# Single replacements in a minibinder against a MerR family regulator

The binder covers a largely helical surface of a MerR family transcriptional regulator from Streptosporangiaceae. This surface combines a mostly nonpolar patch with charged margins and a loop rich in glutamate and proline. All structures and binding outcomes here are computed, and none has been measured.

Target sequence: MRISELSAKSGVAIPTIKYYLREGMLHQGEQTAATRAEYDETHLRRLRLIRALLDVGRLSVASIKKIVAAVEDESMPVHQMLGTAHWALSPAVEPEPGEEWQAARAEVDAFVKDLGWDVHPDAPTRDELAQTLIRMRQLGVPVDLAPYVEVVRKLVSEVEMRAIPFDGPRDAAVEALVLGTVLYGRALDTLRRMAQESESARRMSSPPGQAEGA

Starting binder, 93 residues: GYAELQRAIDATQRQVAAVRAAIDARSSDPYERRMQNHVLKDQVAELQFQVMAQLDALGALPDGTDEKADLGRQLSEIARQLLEQEEELERSN

In silico complex, binder last:
């Protein structure tokens, strides 16, 4: 198809498609003349992926280029490709170096080992959890993650992993991972806050000695 | 129109120049520098989203004008600067 049909089918403006081509986010079309290129269904799939990474993932152009390079590298195992995209979604964690940090990381590393989870030693999630534990202790928030682990195992294994087409096109697998990570995470956070509100309201309905304004 | 889009591009360009200056003025202390890098990376990402919104707006304008071609060149240069800034921030992490 021509670039105008690619634009119409994808909903992406022609200047934006040309930008993606120049940046190497979108692979070149097949040249049929000096001023013409032909595009195909692989371009439509890549535009869907790029839009998901931008609109839902909120990822930078440089991060998207790294993910696209991983998608195009057929020698890279699917797990490693998905890891590239997954790590790009992590917030930055830059704790001040020292004994408190080293102890928190050692605790997280032991926790992951005891769970039997296969998590890369350099995965940003280890730093994220370590900083959260430090903050919880500094502020006197009780640390008991066992109930969260049980819920997370169930949600990931029964829902989130089933949404990923591991045997499908690499673009589709990365898109599903990014959409699932962000949107299921948002749904979980929102439902948790709704449940907190409901439970608070239920407790405030306690016997008259506790609810004097009622 | 072209004048409203030009004003938006000019505002984005000023912010890109401010980010360039802030990158050059980063602390020599490694911890402070990494914290500055995270803030600057967030600013670069926000400006990249502005550029893409402006490219979408450009696509809605009439084809084949010198003004559209000129705005397209300005946006391409801004995009190049933002990518260079992000890559520099990642290298100095």
């Amino acid at each position: 198809m021509r670039i105008s049909e690619l634009s119409a089918k994808s909903g992406v403006a022609i200047p934006t498609i040309k930008y993606y081509l120049r940046e190497g986010m979108l692979h070149q079309g097949e040249q049929t003349a000096a001023t013409r290129a032909e595009y195909d269904e692989t371009h439509l799939r890549r535009l869907r992926l790029i839009r998901a990474l931008l609109d839902v993932g909120r990822l930078s152009v440089a991060s998207i280029k790294k993910i696209v390079a991983a998608v195009e590298d057929e020698s890279m195992p699917v797990h490693q490709m998905l890891g590239t995209a997954h790590w790009a979604l992590s917030p930055a964690v830059e704790p001040e170096p020292g004994e408190e940090w080293q102890a928190a990381r050692a605790e997280v590393d032991a926790f992951v080992k005891d769970l039997g989870w296969d998590v890369h030693p350099d995965a940003p999630t280890r730093d994220e959890l370590a900083q959260t534990l430090i903050r919880m202790r500094q502020l006197g928030v009780p640390v008991d993650l066992a109930p969260y682990v049980e819920v997370v195992r169930k949600l990931v294994s029964e829902v989130e992993m089933r949404a990923i087409p591991f045997d499908g096109p690499r673009d589709a697998a990365v898109e599903a991972l990014v959409l699932g990570t962000v949107l299921y995470g948002r749904a979980l956070d929102t439902l948790r806050r709704m449940a907190q509100e409901s439970e608070s309201a239920r407790r405030m309905s306690s016997p008259p000695g506790q609810a004097e304004g009622a | 129109g072209y004048a409203e889009l030009q004003r938006a591009i000019d505002a984005t360009q000023r912010q890109v120049a401010a980010v360039r200056a802030a990158i050059d003025a980063r602390s020599s202390d490694p911890y402070e520098r990494r914290m500055q890098n995270h803030v600057l990376k967030d600013q670069v990402a926000e400006l990249q989203f502005q550029v893409m919104a402006q490219l979408d707006a450009l696509g809605a304008l009439p084809d084949g004008t010198d003004e559209k071609a000129d705005l397209g060149r300005q946006l391409s240069e801004i995009a190049r600067q933002l990518l260079e800034q992000e890559e520099e921030l990642e290298r100095s992490n």

Binder helix 2 runs across target Pro15, Thr16, Tyr19, Leu54 and Val61 and reaches the loop around target Glu94. Binder helix 3 meets target Tyr19, Arg22 and the stretch from Ser60 to Lys66. Each step makes one replacement in the parent, meaning the best binder design so far.

## 1. p.Glu86Tyr

With p.Glu86Tyr in helix 3, predicted binding is much weaker. The parent's glutamate hydrogen-bonds to target Ser60 and to the backbone of target Ala62. A bulky, neutral tyrosine probably cannot reproduce these carboxylate interactions, although the variant cannot be placed reliably enough to tell. The starting design remains the parent.

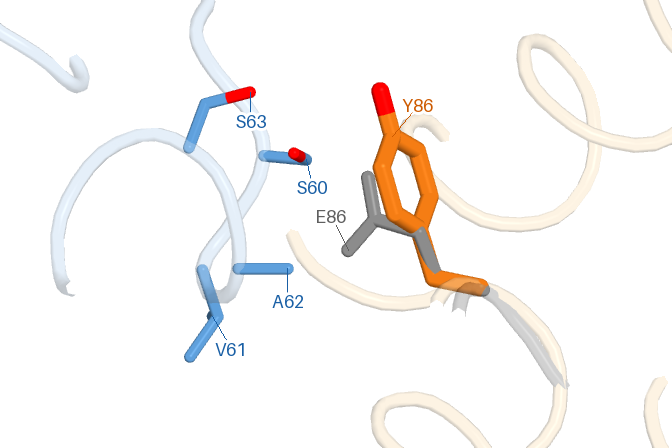
The p.Glu86Tyr variant is laid onto the parent's pose, with the old side chain gray, the new one orange, and target Ser60, Val61, Ala62 and Ser63 blue. Throughout, dashed lines are the polar contacts of just the one model drawn; the discussion ignores those that don't recur across predictions.

## 2. p.Asp56Asn

Predicted affinity is far lower after p.Asp56Asn in helix 2. Binder Asp56 hydrogen-bonds to target Thr16, whereas the variant has no dependable binding geometry. Asparagine is nearly the same size, which suggests that the negative charge or the second acceptor oxygen matters. Aspartate is retained.

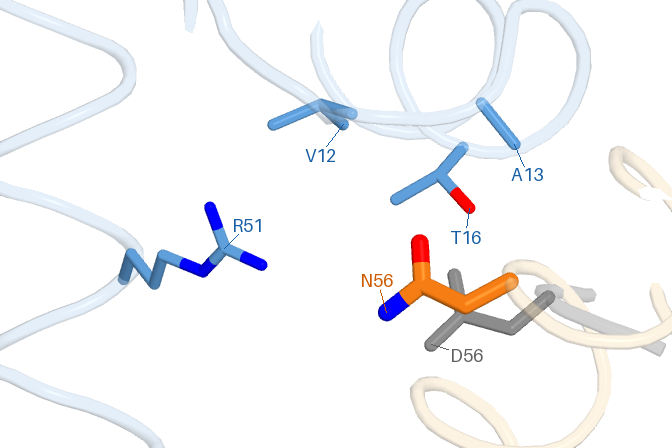
The replacement p.Asp56Asn is shown with target Val12, Ala13, Thr16 and Arg51.

## 3. p.Val51Leu

The modelled interface improves with p.Val51Leu in helix 2. Valine makes no consistent contact with the target, but leucine, one carbon longer, reaches target Tyr19. This added nonpolar packing plausibly explains the gain. Elsewhere, binder Glu86 loses its hydrogen bond to target Ser60, forms a salt bridge with target Lys65 and approaches the like-charged target Glu23. The variant becomes the parent.

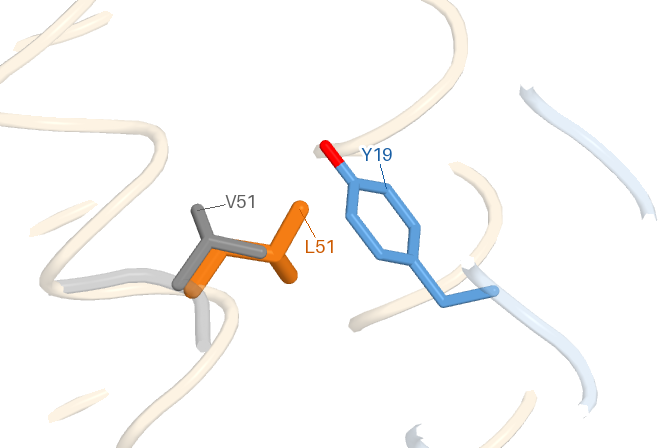
The replacement p.Val51Leu appears beside target Tyr19.

## 4. p.Glu86Leu

The helix 3 variant p.Glu86Leu is expected to be a much weaker binder. In the parent, Glu86 bonds to the backbone of target Ala62 and pairs with target Lys65. Leucine would remove any repulsion from target Glu23 but can make neither polar interaction, and the variant's placement is uncertain. As in step 1, the site appears to favor a carboxylate, so glutamate stays.

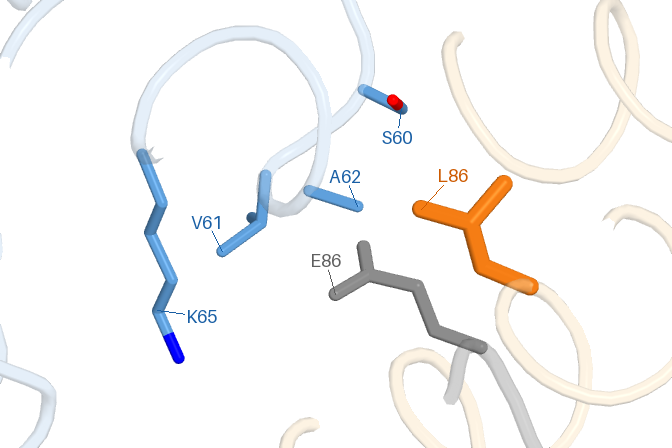
Target Ser60, Val61, Ala62 and Lys65 are drawn around p.Glu86Leu.

## 5. p.Gln48Met

The replacement p.Gln48Met in helix 2 is far inferior by the score. Glutamine rests against target Val61, while methionine meets target Pro15 and Tyr19 with the binder in a different pose. These new contacts therefore belong to a rearranged interface and cannot be read as additions to the existing one. The parent is unchanged.

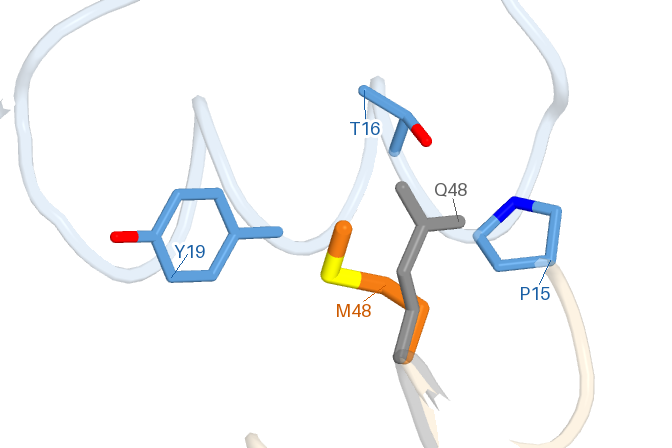
For p.Gln48Met, the parent is laid onto the new pose beside target Pro15, Thr16 and Tyr19.

## 6. p.Gly59Arg

After p.Gly59Arg in helix 2, predicted affinity is much lower. Glycine only grazes target Ala13 and Pro15, and no reliable complex emerges for arginine. The helix may pass too close to the target here to accommodate a long side chain. Glycine is kept.

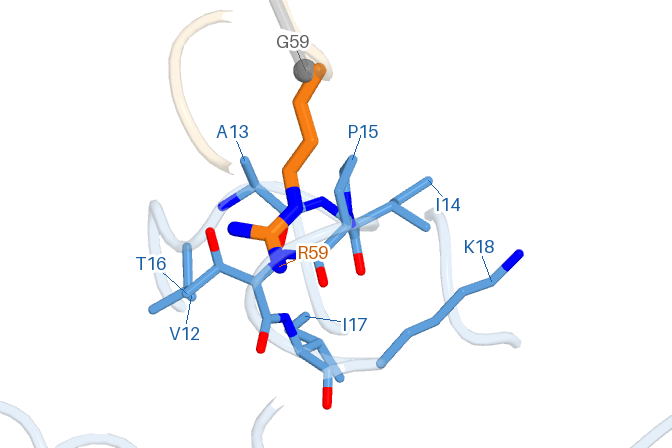
The p.Gly59Arg variant is superposed on the parent's pose, with target residues Val12 through Lys18.

## 7. p.Ala79Asn

The modelled interface deteriorates sharply with p.Ala79Asn in helix 3. Alanine lies against target Tyr19; asparagine keeps that contact and adds hydrogen bonds to target Tyr19 and Glu23. Binder Glu46 and Asp56 also gain polar contacts, but binder Leu55 leaves target Pro15 and binder Glu86 loses its salt bridge to target Lys65. These losses, together with the cost of stripping water from an amide, may outweigh the new bonds. Alanine remains.

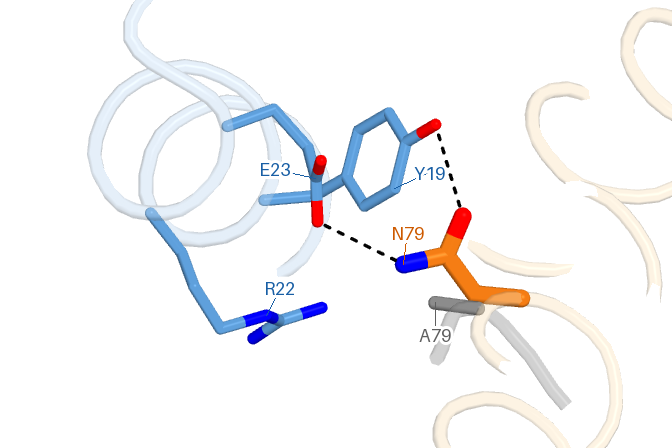
The replacement p.Ala79Asn is shown with target Tyr19, Arg22 and Glu23.

## 8. p.Leu51Trp

Predicted binding is far weaker for p.Leu51Trp in helix 2. The parent's leucine contacts target Tyr19, while the tryptophan variant cannot be positioned with confidence. Together with step 3, this suggests a size window in which valine is too short and tryptophan too bulky. Leucine is carried forward.

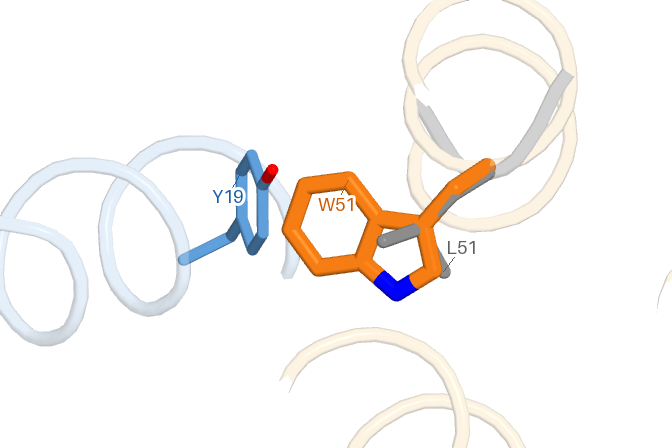
The p.Leu51Trp variant is overlaid on the parent's pose next to target Tyr19.

## 9. p.Leu55Phe

By the score, p.Leu55Phe in helix 2 is greatly inferior to the parent. Both side chains contact target Pro15, Thr16 and Tyr19. Binder Glu46, Gln48 and Asp56 gain polar contacts, while binder Glu86 loses its pairing with target Lys65 and its proximity to target Glu23. The contacts do not explain so large a drop, though a rigid ring may fit this patch less well. Leucine stays.

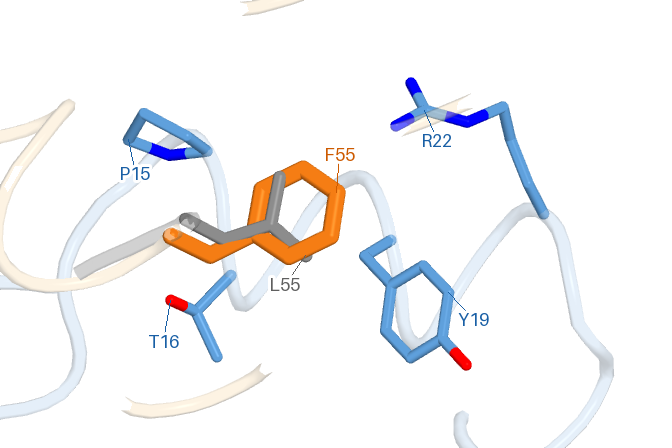
Target Pro15, Thr16, Tyr19 and Arg22 are drawn around p.Leu55Phe.

## 10. p.Leu55Ser

At the same position, p.Leu55Ser gives much lower predicted affinity. Serine is small and polar, and probably cannot cover target Pro15, Thr16 and Tyr19 as leucine does. No trustworthy arrangement of the complex is obtained, and the parent stands.

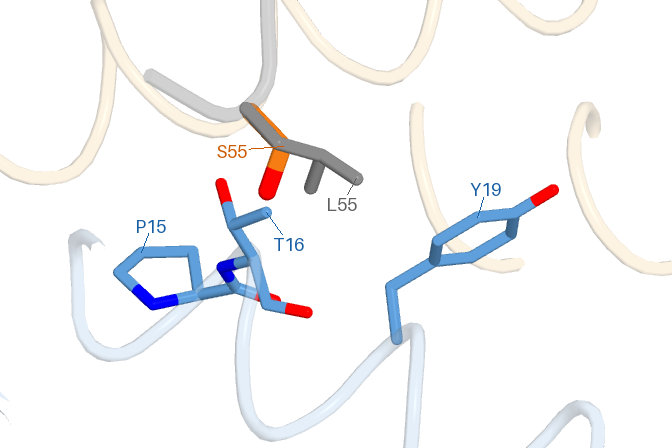
The p.Leu55Ser variant is placed on the parent's pose with target Pro15, Thr16 and Tyr19.

## 11. p.Met35Lys

The helix 2 variant p.Met35Lys is expected to be a stronger binder. Methionine and lysine both lie against target Glu94, so the contacts alone do not account for the difference. Lysine keeps a long aliphatic stem and brings positive charge toward an acidic loop, which may help even though no new salt bridge appears. This variant becomes the parent.

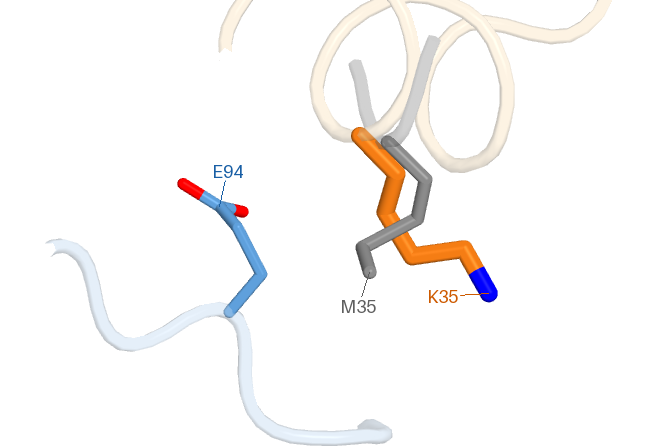
The replacement p.Met35Lys appears beside target Glu94.

## 12. p.Gly59Trp

With p.Gly59Trp in helix 2, the modelled interface deteriorates greatly. Where glycine only brushes the surface, tryptophan presses against target Ala13, Ile14 and Pro15. However, binder Leu55 loses contact with target Thr16, and binder Leu58 with target Pro15. The ring seems to act as a wedge that disrupts neighboring packing, and it is not kept.

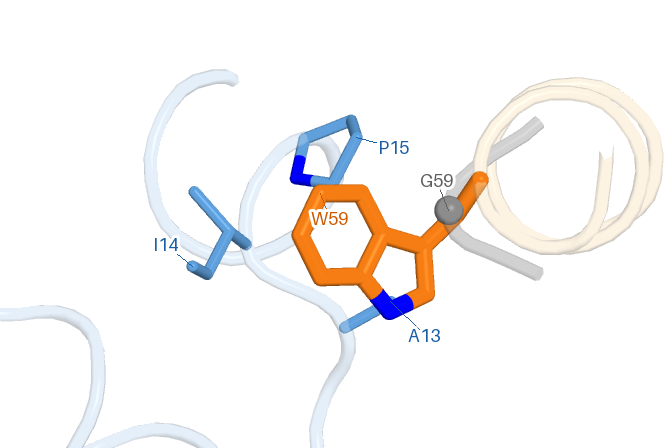
The replacement p.Gly59Trp is shown with target Ala13, Ile14 and Pro15.

## 13. p.Gly59Arg

Repeated in the parent that now carries Lys35, p.Gly59Arg again makes predicted binding much weaker. Glycine's light contact with target Ala13 and Pro15 gives way to a poorly defined complex. The results for arginine and tryptophan are both consistent with a shortage of space, and glycine remains.

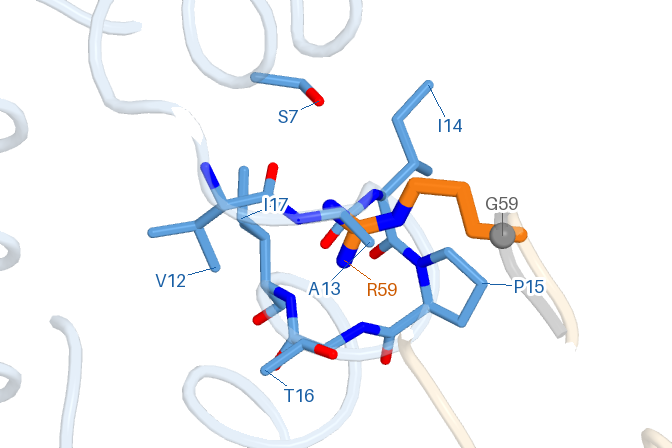
The p.Gly59Arg variant is laid onto the parent's pose, with target Ser7 and Val12 through Ile17.

## 14. p.Leu55Asn

Predicted affinity is far lower with p.Leu55Asn in helix 2. Asparagine roughly resembles leucine in shape but would present a polar amide to target Pro15, Thr16 and Tyr19; its actual placement is unresolved. Alongside phenylalanine and serine, it suggests that this site needs both nonpolar character and a leucine-like shape. The parent is retained.

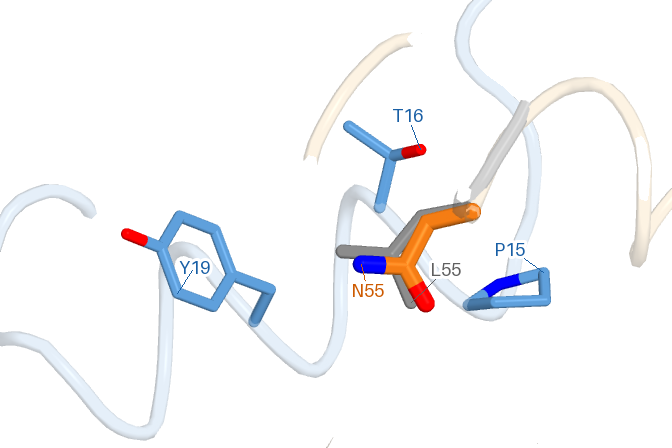
The p.Leu55Asn variant is superposed on the parent's pose beside target Pro15, Thr16 and Tyr19.

## 15. p.Met52Val

Predicted affinity is higher with p.Met52Val in helix 2. Methionine touches target Tyr19 and Leu54, and valine keeps only the Tyr19 contact. Binder Glu46 gains a salt bridge with target Arg58, and binder Gln48 a hydrogen bond to the backbone of target Val61. Binder Glu86 no longer pairs with target Lys65 or lies near target Glu23.

The shorter side chain may let the helix settle more comfortably. Similar polar changes accompany the much lower predicted affinity in step 9, so they are not a sufficient explanation. The variant becomes the parent.

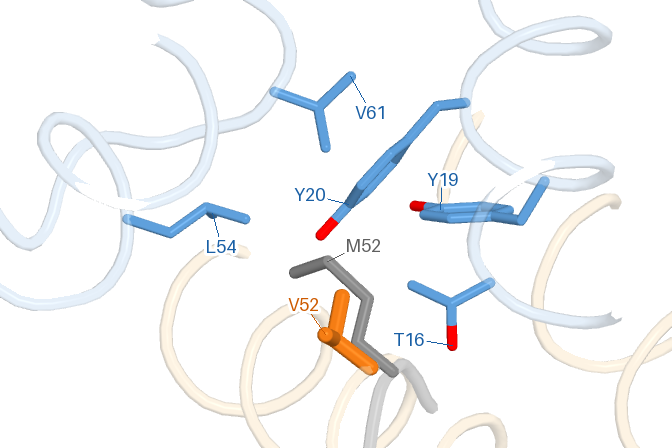
Target Thr16, Tyr19, Tyr20, Leu54 and Val61 are drawn around p.Met52Val.

## 16. p.Phe49Arg

Predicted binding is essentially unchanged by p.Phe49Arg in helix 2. Phenylalanine lies against target Leu54, Arg58 and Leu59. Arginine keeps the first two contacts and hydrogen-bonds to the backbone of target Arg58, but also brings a like charge close to that residue. Binder Val52 gains contact with target Tyr20, while binder Tyr31 loses target Pro97. The gains and losses appear to cancel, and the parent keeps phenylalanine.

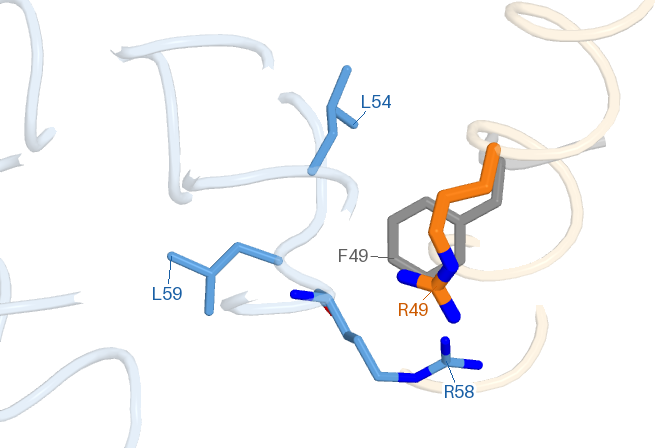
The replacement p.Phe49Arg is shown with target Leu54, Arg58 and Leu59.

## Final design and target preferences

The best design is the variant from step 15, which carries p.Met35Lys, p.Val51Leu and p.Met52Val. Its predicted binding is much stronger than that of the starting design, and its interface is modelled with confidence.

Final binder: GYAELQRAIDATQRQVAAVRAAIDARSSDPYERRKQNHVLKDQVAELQFQLVAQLDALGALPDGTDEKADLGRQLSEIARQLLEQEEELERSN

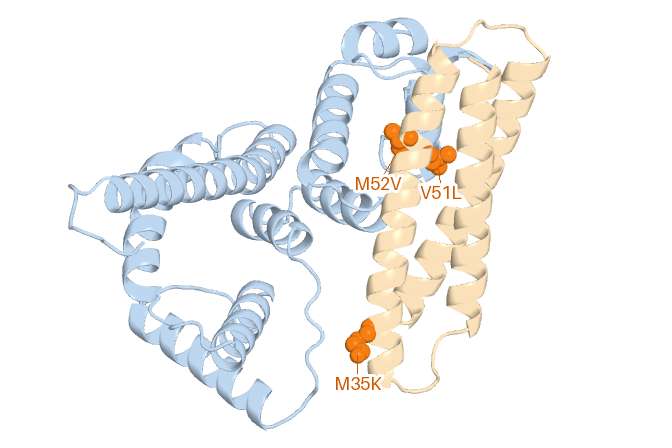
The whole final complex is shown with the target pale blue, the binder pale orange and the side chains that differ from the start as orange spheres.

The predictions favor a core of small to medium aliphatic side chains around target Tyr19, supplied by binder Leu51, Val52, Leu55 and Ala79, with binder Leu55 and Leu58 covering target Pro15. At the edges they favor carboxylates at binder positions 56 and 86, which hydrogen-bond to target Thr16 and the backbone of target Ala62, respectively, and glutamine at position 48 beside target Val61. Near target Glu94, lysine is preferred to methionine at binder position 35, alongside the untested Tyr31, Arg34 and His38. Binder position 49 accepts either phenylalanine or arginine.

In the binder, the predictions disfavor large side chains in place of Gly59, aromatic bulk at positions 51 and 55, polar groups at 55 and 79, methionine at 48, and loss of either carboxylate. Added contacts alone are a poor guide on this surface, where the modelled interface does best with side chains that fit without displacing their neighbors.